# Reading an antibody interface on a DUF7344 protein

The target is a DUF7344 domain-containing protein from Haladaptatus, possibly one domain of it. The site combines helical surfaces with a charged loop, and the binder is an antibody Fv. Every structure and ranking here comes from computation, not from measurement.

Target: MTNSPNVSDDTTAQLDQIFDILAHNHRRHALSYLIARDDGVASITELLECVGESAPDGVTGDTDSESTKNLQLSLTHIHLPKMDAAGIIDYDTRSETAHYHETRRLEQYLALAEKIGVQG

Starting binder: VH: EVQLVESGAEVKKPGASVKVSCKASGYTFSDYGIHWVRQAPGQRLEWMGWIATELDYTKYSQKFQDRVTITRDTSASTAYMELSSLRSEDTAIYYCARTKTRGLFIIFFVGAKALKYWGQGTLVTVSS VL: QSALTQPASVSGSPGQSITISCTGTSSGSVSFFFVSWFQQHPGKAPKLMLYDAKRRASGVSSRFSGSKSGNTASLTISGLQAEDEADYYCSSRGSDTPRVFGGGTKLTVL

Computed backbone of the complex, before any changes:
């Protein structure tokens, strides 16, 4: 009887957690940016610019302080904390930075999502 | 330590093909893509293409896509660049390069990652 | 007809500061979040100096710094030294070609 319940259960829980993180386009865009950074580190300002550039409204070329403020609030209060709680990043609210921790399986699934044509 | 060692200089006639090798050591070969960049005498650096070594997936510069083939042999930790239908303007030094950190096959990452590690360069001369 | 434009040459005296620009030829189509800068001495492979616009590669002197503003990235070398004499290239993510290089700038130290 070949039984690896802890490995199988841990793998399933990690998979569910990864898909939960990837279920929102702002989290996918933030992670794509962080993964592309050579040291995996970005400031909140850098993440806001990247996620805002990818937004349906075209925030980079159409600056709306209320729209930008709402994006910043959701990024700092919802998305980054959720990714931090999952162990995907370290979110330091004091320095206002995020540090991505290499997660090969997350990167593979993110790449698949982008290949299927879901860029946003 | 990470090293990329390229094959030796080559002299070719117009119309021929050349295949340059890039042997990697000091790291897990399949974890990093390999880029190919050339430099004609007195000219700028020119990106030719890239291979995601884990997936054998490639992307080529539009300029070279009809003539370049990039491959790899994972068991030998070696990448290859073959350029066909050579012309005199293909005389250049051909470099392989690896990113500083691990990269994947997403097009966004191909152009974003820093190229930290470079081969010594392979001079290819195309003359009659 | 490069997507990235650099001055062909710049010069300075030892101890001075110099700046090399790297400008996109198409406004709004290039993000400079991922600009790299390379130093190349004659007969040598390029050496990565800066990446992600402002970050220094390991072992690179703090005399080298980077910035970006709009459609232009800049490399600044302070305290210029003789060994800084080299060709300098910027590189960025392009729209049709995933990676593009600028035409290069020859730095002469007088």
């Amino acid at each position: 009887m070949t039984n690896s319940p802890n490995v199988s259960d841990d793998t399933t829980a990690q998979l569910d957690q990864i898909f939960d993180i990837l279920a929102h386009n702002h989290r996918r865009h933030a992670l794509s940016y962080l993964i592309a950074r050579d040291d995996g580190v970005a400031s909140i300002t850098e993440l806001l610019e990247c996620v805002g550039e990818s937004a349906p409204d075209g925030v980079t070329g159409d600056t709306d302080s209320e729209s930008t403020k709402n994006l910043q609030l959701s990024l700092t209060h919802i998305h980054l904390p959720k990714m931090d709680a999952a162990g995907i990043i370290d979110y330091d609210t004091r320095s206002e930075t995020a540090h991505y921790h290499e997660t090969r399986r997350l990167e593979q699934y993110l790449a698949l999502a982008e290949k299927i044509g879901v860029q946003g | 330590e990470v090293q990329l060692v390229e094959s030796g200089a080559e002299v070719k006639k117009p119309g021929a093909s050349v295949k340059v090798s890039c042997k990697a050591s000091g790291y897990t070969f399949s974890d990093y893509g390999i880029h190919w960049v050339r430099q004609a005498p007195g000219q700028r650096l020119e990106w030719m293409g890239w291979i995601a070594t884990e997936l054998d997936y490639t992307k080529y510069s539009q300029k070279f896509q009809d003539r370049v083939t990039i491959t790899r042999d994972t068991s030998a930790s070696t990448a290859y660049m073959e350029l066909s239908s050579l012309r005199s303007e293909d005389t250049a030094i051909y470099y392989c390069a690896r990113t500083k950190t691990r990269g994947l096959f997403i097009i966004f990452f191909v152009g974003a990652k820093a190229l930290k590690y470079w081969g010594q360069g392979t001079l290819v001369t195309v003359s009659s | 007809q490069s997507a990235l434009t650099q001055p062909a040459s710049v010069s300075g005296s030892p101890g001075q500061s110099i700046t090399i620009s790297c400008t996109g030829t198409s406004s709004g189509s290039v993000s400079f979040f991922f600009v790299s800068w390379f130093q190349q001495h004659p007969g040598k492979a390029p050496k990565l100096m800066l990446y992600d616009a402002k970050r220094r590669a390991s072992g690179v002197s703090s005399r080298f710094s980077g910035s970006k503003s709009g459609n232009t990235a800049s490399l600044t070398i302070s305290g210029l030294q003789a060994e800084d004499e080299a060709d300098y290239y910027c590189s960025s993510r392009g729209s049709d070609t995933p990676r593009v290089f600028g035409g290069g700038t020859k730095l002469t130290v007088l």

Numbering runs sequentially along each chain. Initially, heavy-chain CDR-H3 and light-chain CDR-L1 cover the target helix bearing Ser32, Tyr33 and Ala36, while CDR-L2 meets the target loop of Arg37, Asp38 and Asp39. Each variant is made from the running best and compared with it.

## Variant 1

Q: Light-chain Arg55, in CDR-L2, forms a salt bridge with target Asp39 and lies near the like-charged target Arg37. What does R55K do?

A: Predicted affinity is essentially unchanged. Lysine rests against Asp39 without the salt bridge, and the retained positive charge may be enough. The change is not kept.

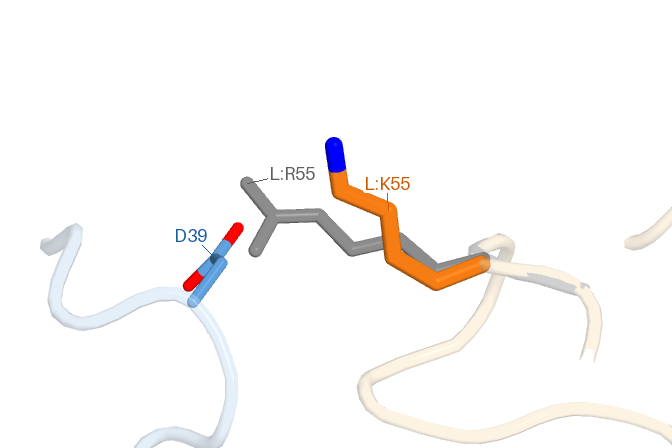
Light-chain R55K with target Asp39; close-ups show old side chains in gray, new ones in orange and target residues in blue. Only one of the repeated predictions is pictured each time, with dashes for its possible hydrogen bonds; the discussion ignores those that don't recur across predictions.

## Variant 2

Q: Heavy-chain Lys113, in CDR-H3, touches target Ala36 and hydrogen-bonds to the target Ile35 backbone. What if K113F accompanies light-chain R55Y, which replaces the partner of target Asp39?

A: The variant ranks about level and is set aside. In a shifted pose, Phe113 keeps only the Ala36 contact, while Tyr55 leans on target Arg37 and hydrogen-bonds to target Glu46. Gains may offset losses.

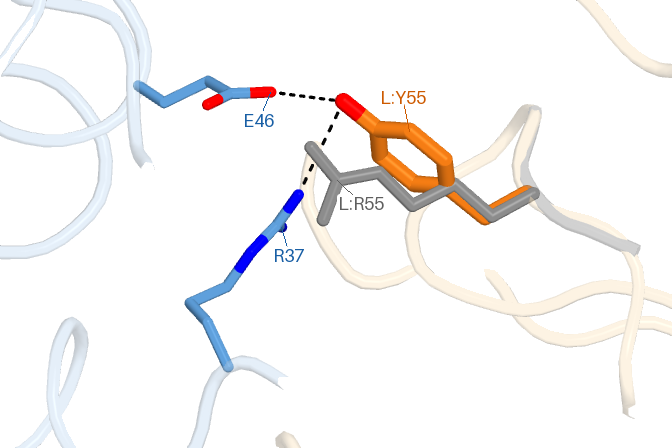
Light-chain R55Y with target Arg37 and Glu46.

## Variant 3

Q: Light-chain Phe33, in CDR-L1, lies against target Tyr33 and Glu49. Light-chain Asp52, in CDR-L2, pairs with target Arg37 and hydrogen-bonds to the target Asp38 backbone. How do F33M and D52N fare together?

A: They are predicted to impair binding and are dropped. The binder cannot be placed reliably. Losing the ring, the charge or both could be responsible.

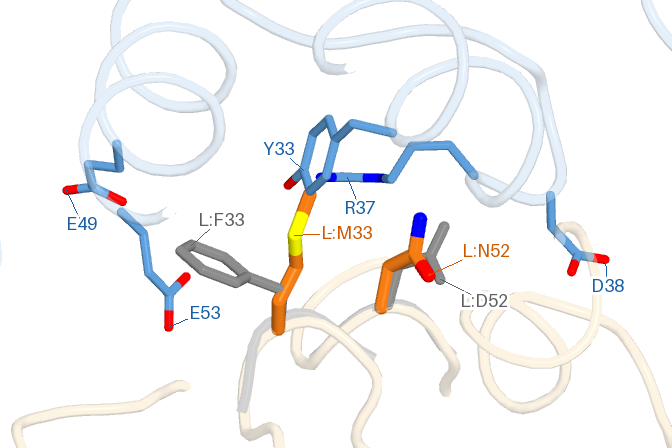
Light-chain F33M and D52N on the earlier pose, with target Tyr33, Arg37, Asp38 and Glu49.

## Variant 4

Q: Heavy-chain Phe109, in CDR-H3, covers target Ser32 and Ala36. What follows from F109L?

A: Predicted affinity holds steady, and the running best stays. Leucine covers the same residues, suggesting that this patch accepts a nonaromatic hydrophobic side chain.

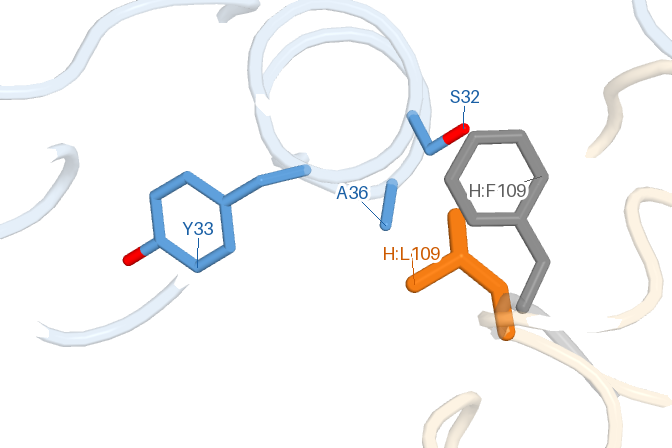
Heavy-chain F109L with target Ser32, Tyr33 and Ala36.

## Variant 5

Q: What happens when R55M replaces light-chain Arg55, the salt-bridge partner of target Asp39?

A: Predicted affinity falls sharply, no dependable pose emerges, and the change is rejected. Lysine was tolerated here, as was tyrosine alongside another change, so this acidic neighborhood probably needs a charged or hydrogen-bonding tip, which methionine lacks.

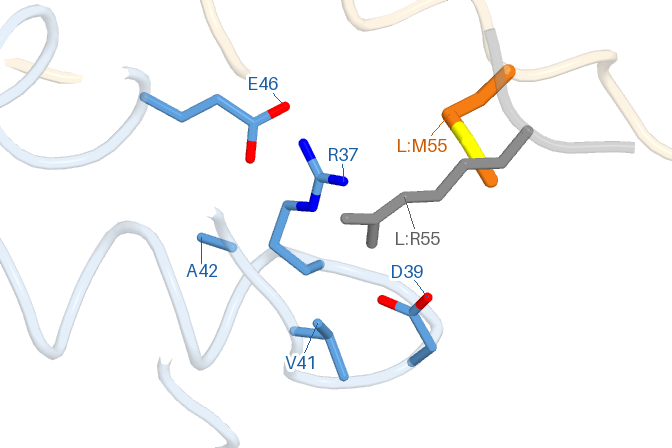
Light-chain R55M with target Arg37, Asp39 and Glu46.

## Variant 6

Q: In heavy-chain CDR-H3, Phe109 covers target Ser32 and Ala36, and Ala112 grazes Ala36. What do F109M and A112L do?

A: The ranking hardly moves, so neither is kept. Met109 meets target Ser32 and Tyr33, while Leu112 just brushes target Ser54. Methionine seems another workable hydrophobic substitute.

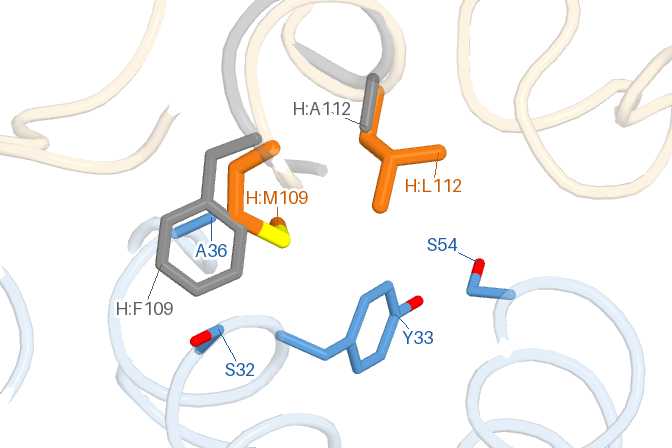
Heavy-chain F109M and A112L with target Ser32, Tyr33, Ala36 and Ser54.

## Variant 7

Q: Heavy-chain Phe108, in CDR-H3, has no consistent target contact. What is the effect of F108R?

A: It is predicted to improve binding and becomes the running best. The pose shifts, and arginine lies along target His29 and Ser32, forming a salt bridge and a backbone hydrogen bond with target Glu114. Its reach and charge probably put an idle position to use.

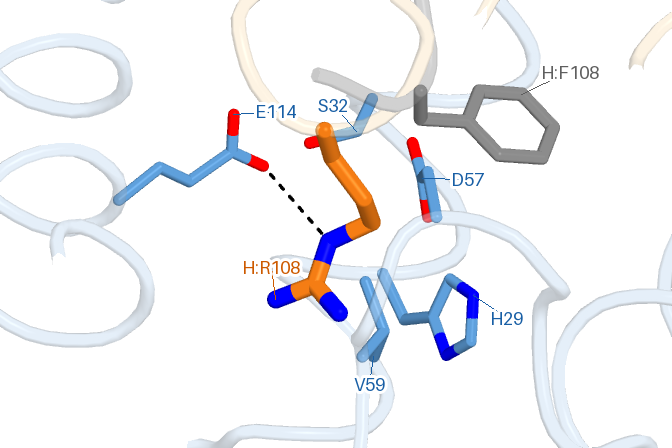
Heavy-chain F108R with target His29, Ser32 and Glu114.

## Variant 8

Q: Heavy-chain Ile107, in CDR-H3, contacts target Ala111 and Lys115. Light-chain Val30, in CDR-L1, touches target Glu49 and Cys50, and its backbone hydrogen-bonds to target Glu53. How do I107T and V30F fare?

A: This pair ranks lower and is discarded. Thr107 meets target Glu114, but Phe30 finds no lasting contact. Losing the valine's interactions may contribute, though neither change is isolated.

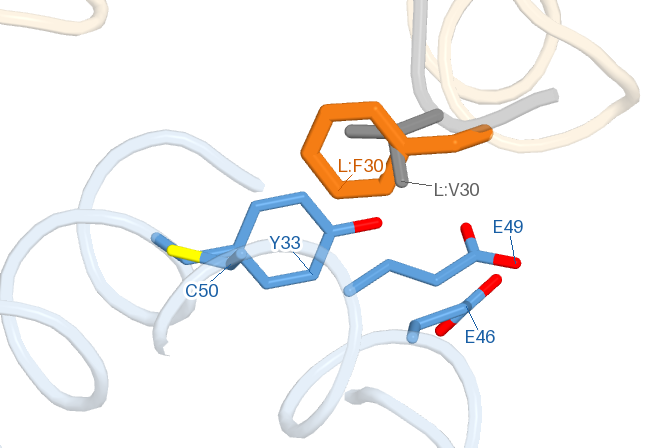
Light-chain V30F with target Tyr33, Glu49 and Cys50.

## Variant 9

Q: Heavy-chain Arg108 touches target His29 and Ser32 and pairs with target Glu114. What does R108G do?

A: Predicted affinity falls, so arginine stays. Glycine retains only the backbone hydrogen bond to Glu114, which suggests that the arginine side chain itself contributes.

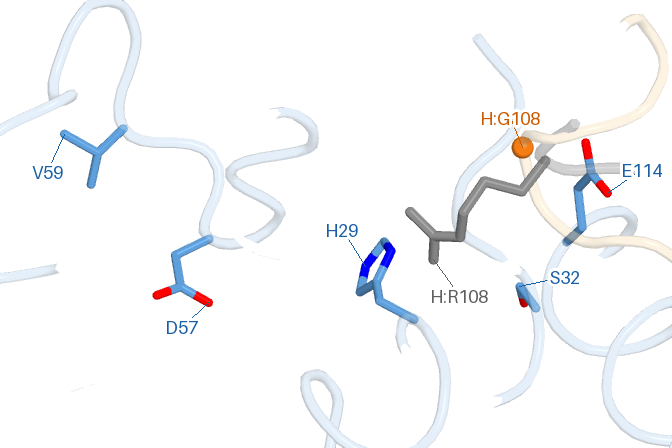
Heavy-chain R108G with target His29, Ser32 and Glu114.

## Variant 10

Q: Heavy-chain Asp31, in CDR-H1, forms a salt bridge with target Arg104. Heavy-chain Tyr57, in CDR-H2, touches target Lys115. What comes of D31L with Y57F?

A: Predicted binding is much the same, and neither carries forward. Leu31 disengages, while Phe57 spreads across target Ala111, Leu112 and Lys115. The broader packing may compensate for the lost salt bridge.

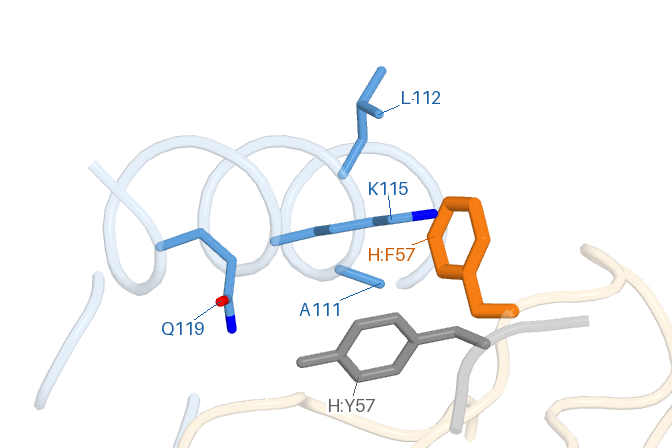
Heavy-chain Y57F with target Ala111, Leu112 and Lys115.

## Variant 11

Q: Heavy-chain Ile107 contacts target Ala111 and Lys115, and light-chain Phe33 sits against target Tyr33, Glu46 and Glu49. How do I107T and F33H fare?

A: Predicted affinity rises, and both enter the running best. Thr107 only skims target Glu114. His33 preserves the ring's packing and adds hydrogen bonds to Tyr33 and Glu49. A polar ring plausibly suits this polar surface, but neither change is tested alone.

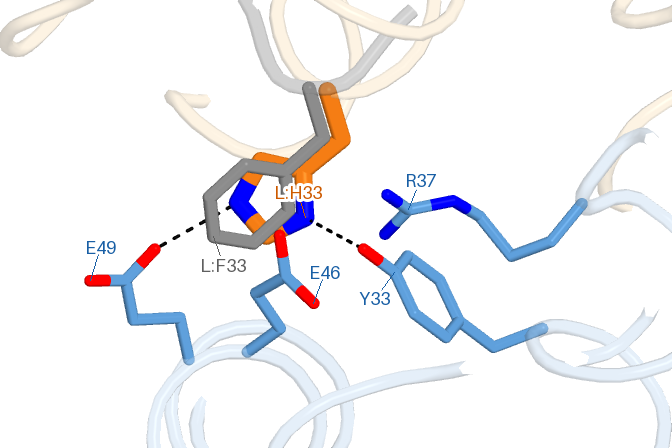
Light-chain F33H with target Tyr33, Glu46 and Glu49.

## Variant 12

Q: Heavy-chain Thr101, in CDR-H3, has touched target Asp38 in earlier poses but now has no stable contact. What does T101S do?

A: The variant ranks higher and becomes the running best. Serine nestles against Asp38 and hydrogen-bonds to it, while heavy-chain Lys100 and the Ala114 backbone also engage Asp38. Removing a methyl group may let the loop settle closer.

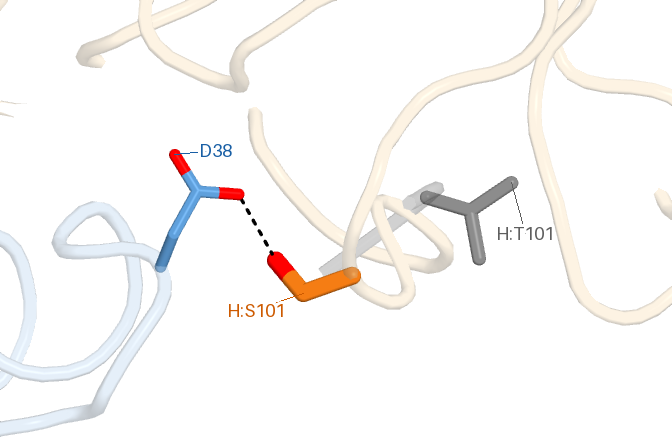
Heavy-chain T101S with target Asp38.

## Variant 13

Q: Heavy-chain Ser30, in CDR-H1, makes no regular contact. Light-chain Val30 touches target Tyr33, Cys50 and Glu53, with a backbone hydrogen bond to Glu53. What do heavy-chain S30T and light-chain V30F do?

A: Predicted affinity stays about level, so both are left behind. Thr30 grazes target Arg104, and Phe30 meets target Tyr33, Glu49 and Cys50. New packing may balance the loss of heavy-chain Arg108's links to target His29 and Glu114.

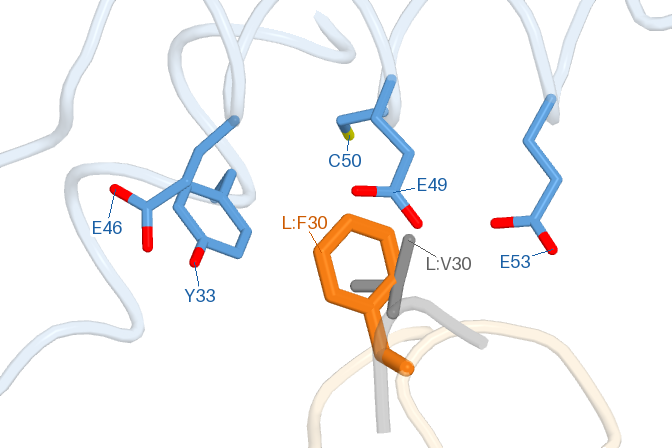
Light-chain V30F with target Tyr33, Glu49, Cys50 and Glu53.

## Variant 14

Q: Light-chain Val30 lies against target Tyr33, Cys50 and Glu53. How does V30F fare alone?

A: It ranks about the same and is not adopted. The ring adds target Glu49 to those contacts, but the backbone hydrogen bond to Glu53 disappears, as does heavy-chain Arg108's salt bridge. Extra bulk apparently just trades interactions.

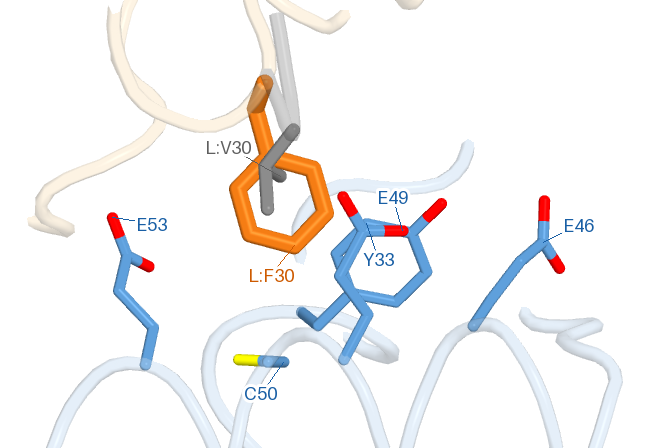
Light-chain V30F alone, with target Tyr33, Glu49, Cys50 and Glu53.

## Variant 15

Q: Heavy-chain Ala112 only brushes target Ala36. What does A112V do?

A: Predicted binding is little affected, and alanine stays. Valine makes the same glancing contact, consistent with a position at the interface's edge.

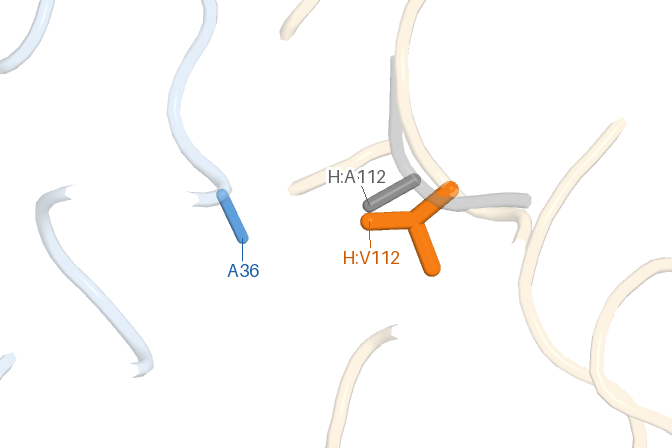
Heavy-chain A112V with target Ala36.

## Variant 16

Q: Heavy-chain Phe109 now covers target Ser32, Tyr33, Ala36 and Cys50. Light-chain Phe34, in CDR-L1, contacts target Tyr33, Ala36 and Arg37. What follows from F109L with F34I?

A: The pair is predicted to impair binding severely and is rejected. Leu109 retains Tyr33 and Ala36, Ile34 retains only Tyr33, and heavy-chain Arg108 loses its salt bridge. Earlier tolerance of F109L points toward F34I or the combination, although Phe109 has since gained contacts and may matter more.

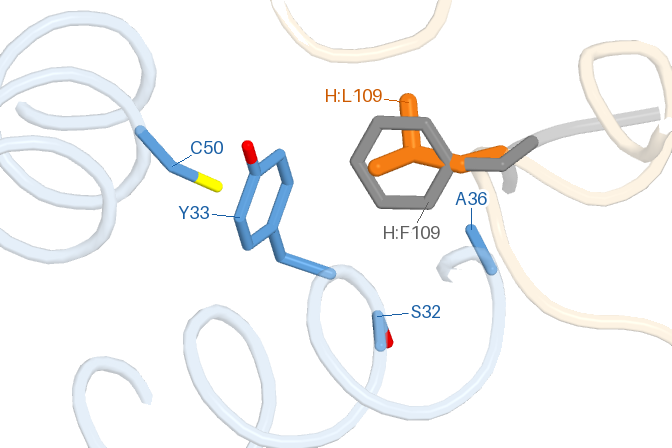
Heavy-chain F109L with target Ser32, Tyr33, Ala36 and Cys50.

## The final design

The overall best is variant 12, carrying heavy-chain T101S, I107T and F108R and light-chain F33H. It ranks far higher than the start, with moderate confidence in its predicted interface.

Final binder: VH: EVQLVESGAEVKKPGASVKVSCKASGYTFSDYGIHWVRQAPGQRLEWMGWIATELDYTKYSQKFQDRVTITRDTSASTAYMELSSLRSEDTAIYYCARTKSRGLFITRFVGAKALKYWGQGTLVTVSS VL: QSALTQPASVSGSPGQSITISCTGTSSGSVSFHFVSWFQQHPGKAPKLMLYDAKRRASGVSSRFSGSKSGNTASLTISGLQAEDEADYYCSSRGSDTPRVFGGGTKLTVL

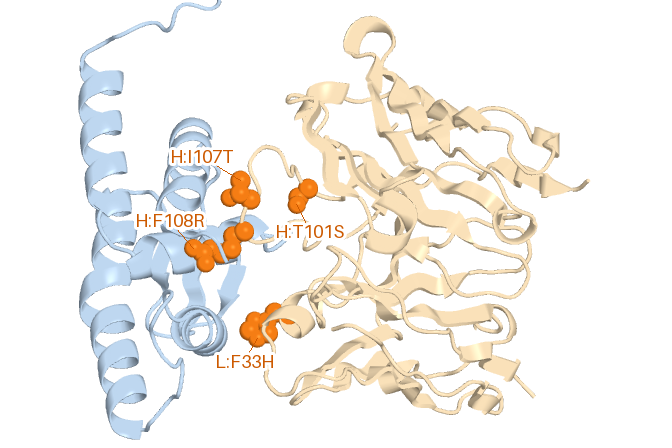
The final complex, with the target in pale blue, the binder in pale orange and side chains differing from the start as orange spheres.

## What this target wants

The predictions favor hydrophobic cover over target Ser32, Tyr33 and Ala36, supplied by heavy-chain Phe109 and light-chain Phe34. Around it they favor polar partners: arginine at heavy-chain 108 for target His29 and Glu114, and a small hydroxyl side chain at heavy-chain 101 for target Asp38. Histidine at light-chain 33 appears to suit target Tyr33 and Glu49, and light-chain Asp52 pairs with target Arg37, though neither is tested separately.

The predictions argue against methionine at light-chain 55, glycine at heavy-chain 108, light-chain F33M with D52N, and exchanging both central phenylalanines for aliphatic residues. Extra bulk at light-chain 30 or heavy-chain 112 brings no predicted gain.